A leucine on a helix of the target, an SCP2 domain-containing protein from a Candidatus Melainabacteria bacterium, marks the site considered here. Other nonpolar side chains lie beside it, and a short strand and a loop lead on to a helix bearing a histidine. The binder is a nanobody, and both chains are numbered sequentially, without an antibody numbering scheme.

Target: MPYFTNTDELYTVMDRLWTYIKSEEEICGKLLGSKLVVRFKYKDPDGVITIDGSDGQELRFHFGDCEIQPDVEMTMKSDVAHNFWLGKEPPAVALLQGRIVSKGPVHKALALLPVIKPTFKIYPSIYEENSSKSA

Starting nanobody: QVQLVESGGGLVQAGGSLRLSCAASGSSYGIPPRGWYRQAPGKQRDFLAVIAESGAPYYADSVKGRFTISRDNAKNTAYLQMNSLKVEDTAVYYCAARDSDSGGRVYWGQGTQVTVSS

All structures and binding outcomes here are computational estimates, and none has been measured.

That leucine is target L96, initially met by binder Y37, V50 and R98. Each design alters the baseline, the best sequence so far, and changes always refer to binder residues.

## Design 1: P33V+S102D

In the presence of P33V+S102D, predicted binding appears enhanced. In CDR1, proline 33 touches only target A92, whereas valine also reaches L95 and L96, and the neighbouring binder P32 gains contact with target V106. Binder position 102, in CDR3, has no lasting contact as either serine or aspartate. Fuller coverage of the nonpolar helix is the likely explanation, although the changes are not tested separately. Both enter the baseline.

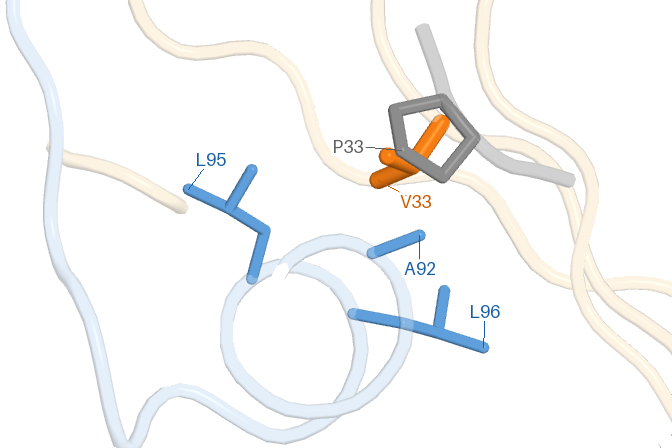
P33V beside target A92, L95 and L96, with the old side chain in gray, the new one in orange and target residues in blue. Dashes in these pictures mark polar contacts in a single prediction; the text goes by what most predictions agree on, which may be fewer bonds.

## Design 2: G104R

As for G104R, the nanobody is predicted to end up binding better. The CDR3 glycine has no regular partner, while arginine lies against target V101. Arginine carries a long hydrocarbon stem beneath its charge, which may be what suits a valine on the strand. The change is kept.

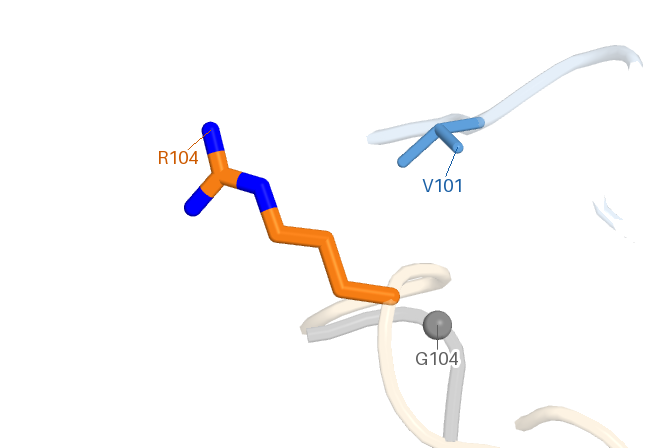
G104R with target V101.

## Design 3: E53Y+D102T

Within the binder, E53Y+D102T decreases predicted affinity for the target. Tyrosine at CDR2 position 53 meets target H107 as glutamate does, so the ring finds no new partner. Binder D102 grazes target S102, and threonine only brushes V101, S102 and K103. Both changes remove a negative charge, but the contacts do not explain the loss. The baseline stands.

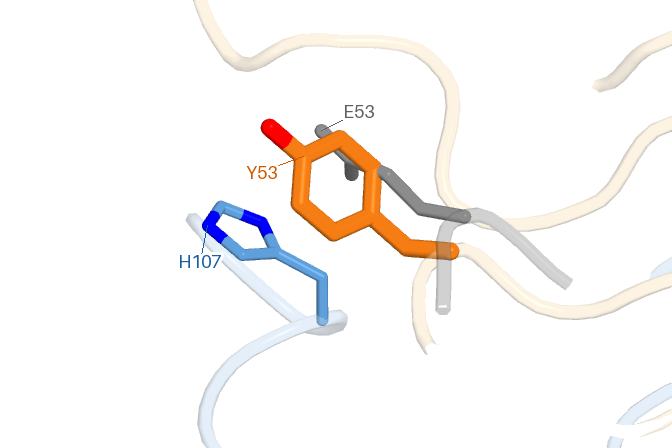
E53Y with target H107.

## Design 4: G103M+R104F

Our model estimates that G103M+R104F diminishes binding. In the baseline, G103 of CDR3 forms a backbone-to-backbone hydrogen bond with target S102. Methionine rests against target L95 and S102 but loses that bond, while phenylalanine keeps the arginine's contact with target V101. Added nonpolar contact may be a poor trade for backbone pairing, though either change could be responsible. Neither is kept.

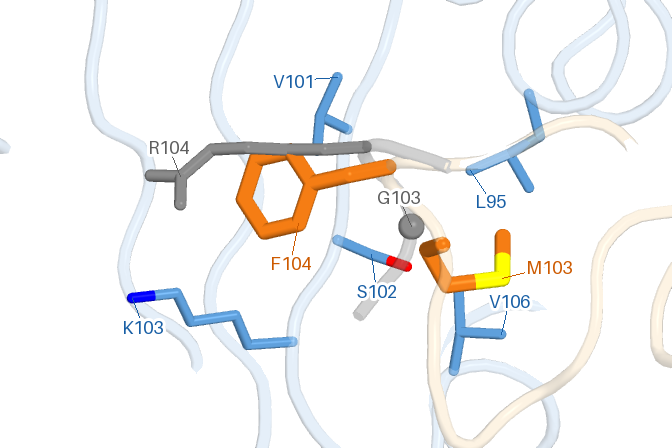
G103M+R104F among target L95, V101, S102, K103 and V106.

## Design 5: V50I+E53D

Here V50I+E53D sharply lowers predicted binding. Isoleucine in CDR2 touches the same target residues as valine, A92, V93 and L96, but the shorter aspartate hardly reaches target H107. Binder framework residue F47 also loses its contacts with target V93 and L96. The extra bulk at position 50 may disturb a close fit, an effect that cannot be separated from the shortening at 53. The pair is dropped.

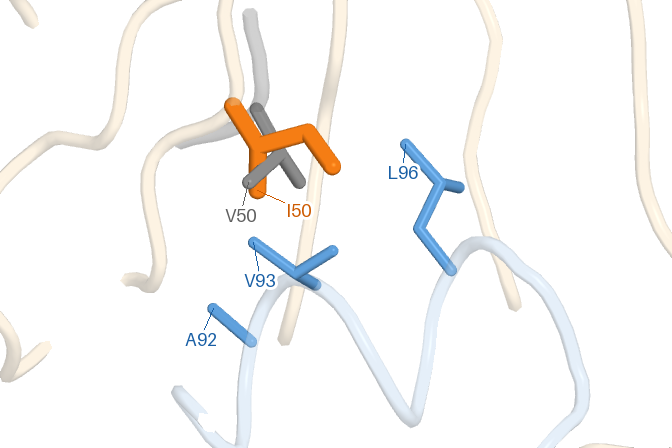
V50I against target A92, V93 and L96.

## Design 6: G103Q

With G103Q present, modelled binding appears diminished. Glutamine touches target S102 and hydrogen-bonds to it, but the bond between the backbones is gone. As in design 4, a long side chain here coincides with lost backbone pairing, suggesting that a different hydrogen bond to the same residue is no substitute. Glycine stays in the baseline.

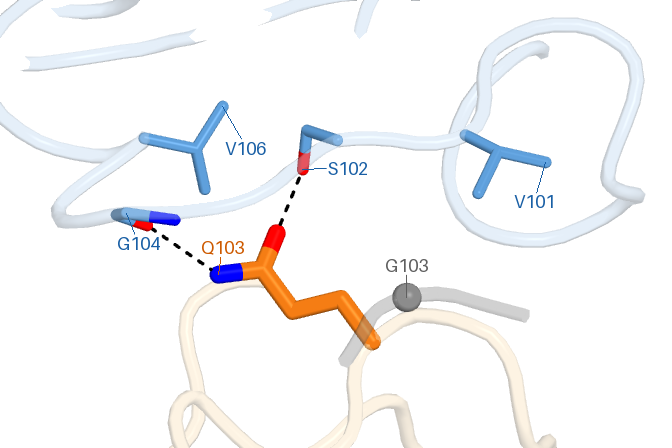
G103Q near target V101, S102, G104 and V106.

## Design 7: A96G

As for A96G, the binder is expected to bind far worse. This residue at the base of CDR3 only skims target L96, before and after, so direct contacts do not account for the drop. Glycine removes a methyl group and frees the backbone, which might leave the loop less well supported. Alanine is retained.

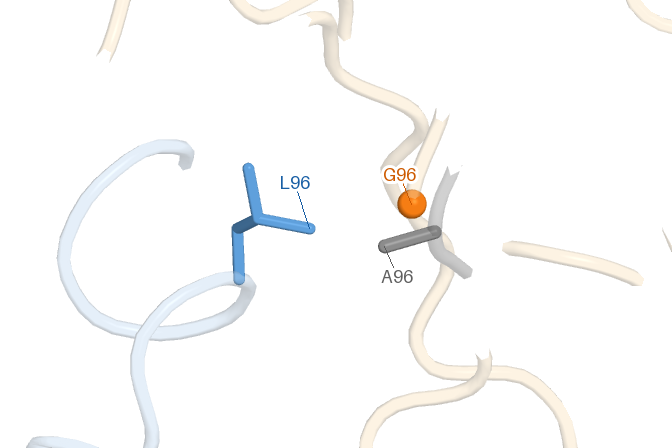
Binder change A96G beside target L96.

## Design 8: P57A+Y58N

Within CDR2, P57A+Y58N leaves computed affinity about the same. Position 57 does not consistently engage the target in either form, and asparagine 58 meets target P90 and V93 as tyrosine does. The aromatic ring seems dispensable, at least alongside P57A. The baseline is unchanged.

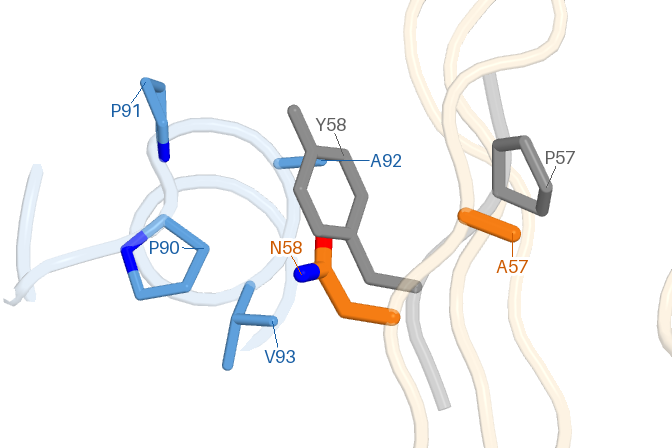
P57A+Y58N with target P90, P91, A92 and V93.

## Design 9: R98N

Our model estimates that R98N greatly diminishes binding. The CDR3 arginine hydrogen-bonds to the backbone of target L95 and L96 and also lies along L96. Asparagine keeps only the bond to L95. It probably lacks the reach to combine polar bonding with nonpolar contact as arginine does, and R98 stays.

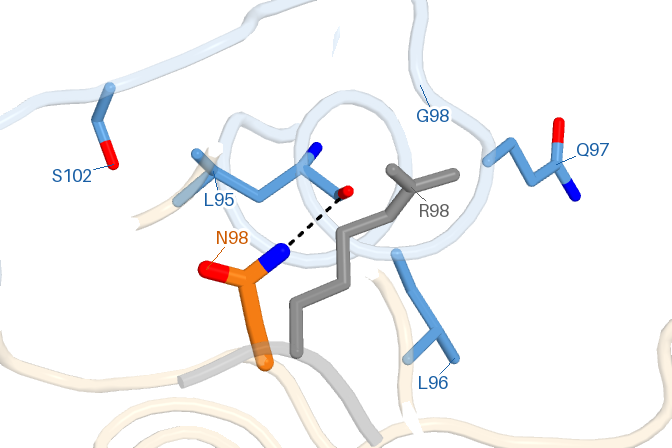
R98N near target L95, L96, Q97, G98 and S102.

## Design 10: I31M+P32L

Here I31M+P32L keeps predicted binding roughly steady. In CDR1, neither isoleucine nor methionine at 31 settles against the target. Leucine 32 preserves the proline's contact with target V106 and adds L95, a reminder that extra contact need not bring a gain. Neither change is adopted.

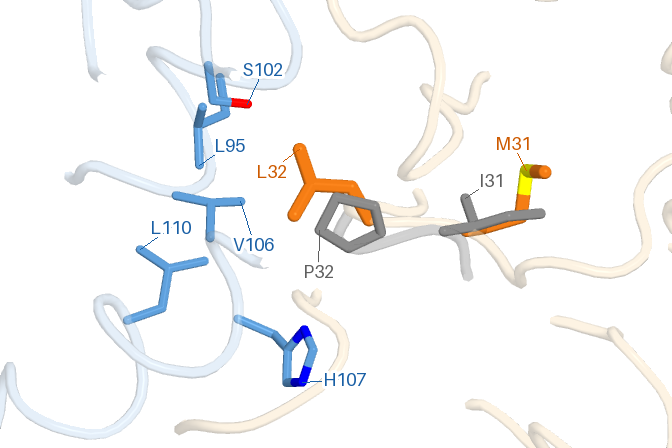
I31M+P32L with target L95, S102, V106, H107 and L110.

## Design 11: D101L+G103T

In the presence of D101L+G103T, computed binding appears enhanced. Where binder D101 only brushes target K103, leucine pairs its backbone with target G104 and rests on P105. Threonine 103 preserves the backbone pairing with target S102, adds a further hydrogen bond to that residue's backbone and touches target L95. Nearby, binder S100 gains a hydrogen bond to target H107, and binder R104 comes close to the similarly charged target K103.

Threonine is short and branched near the backbone, a shape that favors extended chains, which may explain why the pairing survives here and not with methionine or glutamine. The credit cannot be divided between the changes, and both join the baseline.

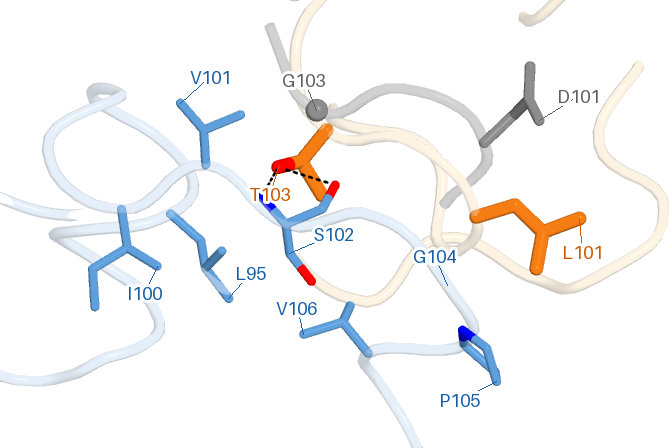
D101L+G103T along target L95, V101, S102, G104 and P105.

## Design 12: G30P

As for G30P, the binder ends up binding better in the prediction. Glycine at this CDR1 position makes no persistent contact, whereas proline sits against target H107. The hydrogen bond from binder S100 to that histidine disappears, so the new contact, perhaps helped by a stiffer loop, seems to outweigh it. Proline is carried forward.

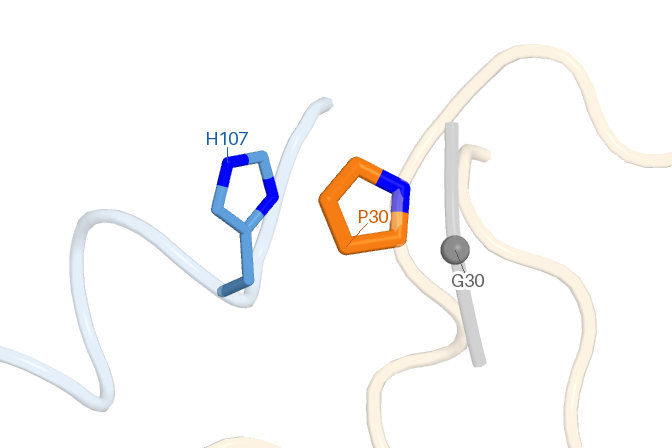
G30P beside target H107.

## Design 13: R104D

Within the binder, R104D decreases expected affinity. Aspartate still touches target V101, the positive charge near target K103 is removed, and binder D102 gains contact with that lysine. These shifts look favorable and do not explain the result. Arginine's longer stem may simply cover the valine better, and it remains in the baseline.

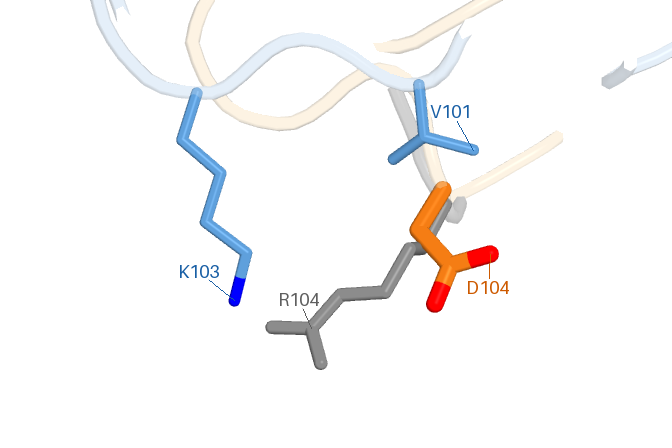
R104D with target V101 and K103.

## Design 14: P30G+L101E

Our model estimates that P30G+L101E weakens binding. Returning to glycine gives up the contact with target H107, undoing the gain of design 12. Glutamate 101 keeps both the backbone bond and the contact with target G104 but no longer covers P105. That may add to the cost, though the reversal alone could explain it. Both changes are discarded.

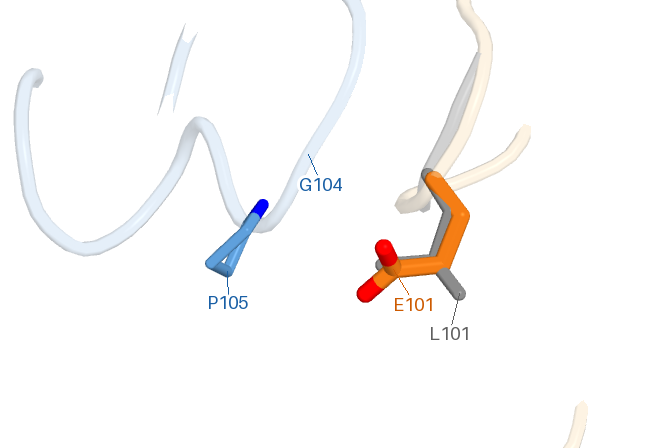
L101E beside target G104 and P105.

## Design 15: Y58N+D102P

Here Y58N+D102P lowers predicted binding by a wide margin. Asparagine 58 again meets target P90 and V93. Binder D102 lightly touches target S102 and K103, and proline grazes only K103. The larger difference is next door, where binder L101 loses its backbone bond to target G104 and its contacts with G104 and P105. Since Y58N is tolerated in design 8, albeit in another setting, the likelier cause is proline distorting CDR3. The baseline holds.

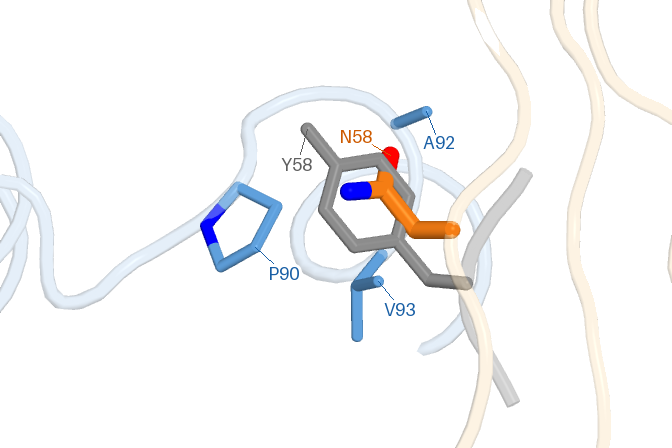
Y58N with target P90, A92 and V93.

## What the predictions favor

The best design overall is design 12, which carries G30P+P33V+D101L+S102D+G103T+G104R. It is predicted to bind far better than the starting nanobody, and its interface is modelled with confidence.

Final nanobody: QVQLVESGGGLVQAGGSLRLSCAASGSSYPIPVRGWYRQAPGKQRDFLAVIAESGAPYYADSVKGRFTISRDNAKNTAYLQMNSLKVEDTAVYYCAARDSLDTRRVYWGQGTQVTVSS

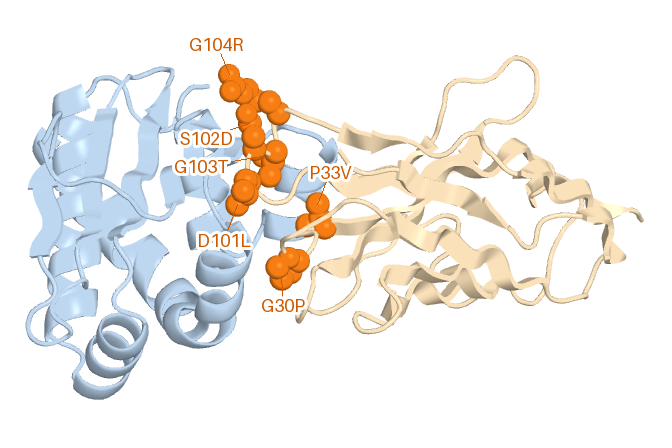
The final complex, with the target in pale blue, the binder in pale orange and side chains that differ from the start as orange spheres.

On the target helix spanning A92 to L96, the predictions favor close nonpolar cover from binder V33, Y37, F47 and V50, with a long arginine at 98 bonding to the target backbone. Binder position 58, at the edge of this patch, appears more tolerant. In CDR1, proline is favored at 30 against target H107, while Y29 and P32 meet target P105 and V106.

Along target V101 to P105, they favor a CDR3 that pairs backbone to backbone. The preferred binder combination is a nonpolar leucine at 101, a compact threonine at 103 and arginine at 104, despite the target lysine nearby.

They argue against glycine at binder position 96, asparagine at 98, long side chains at 103 and aspartate at 104. Less certainly, because the evidence comes from paired changes, they also disfavor extra bulk at 50, replacing the glutamate at 53 and proline at 102.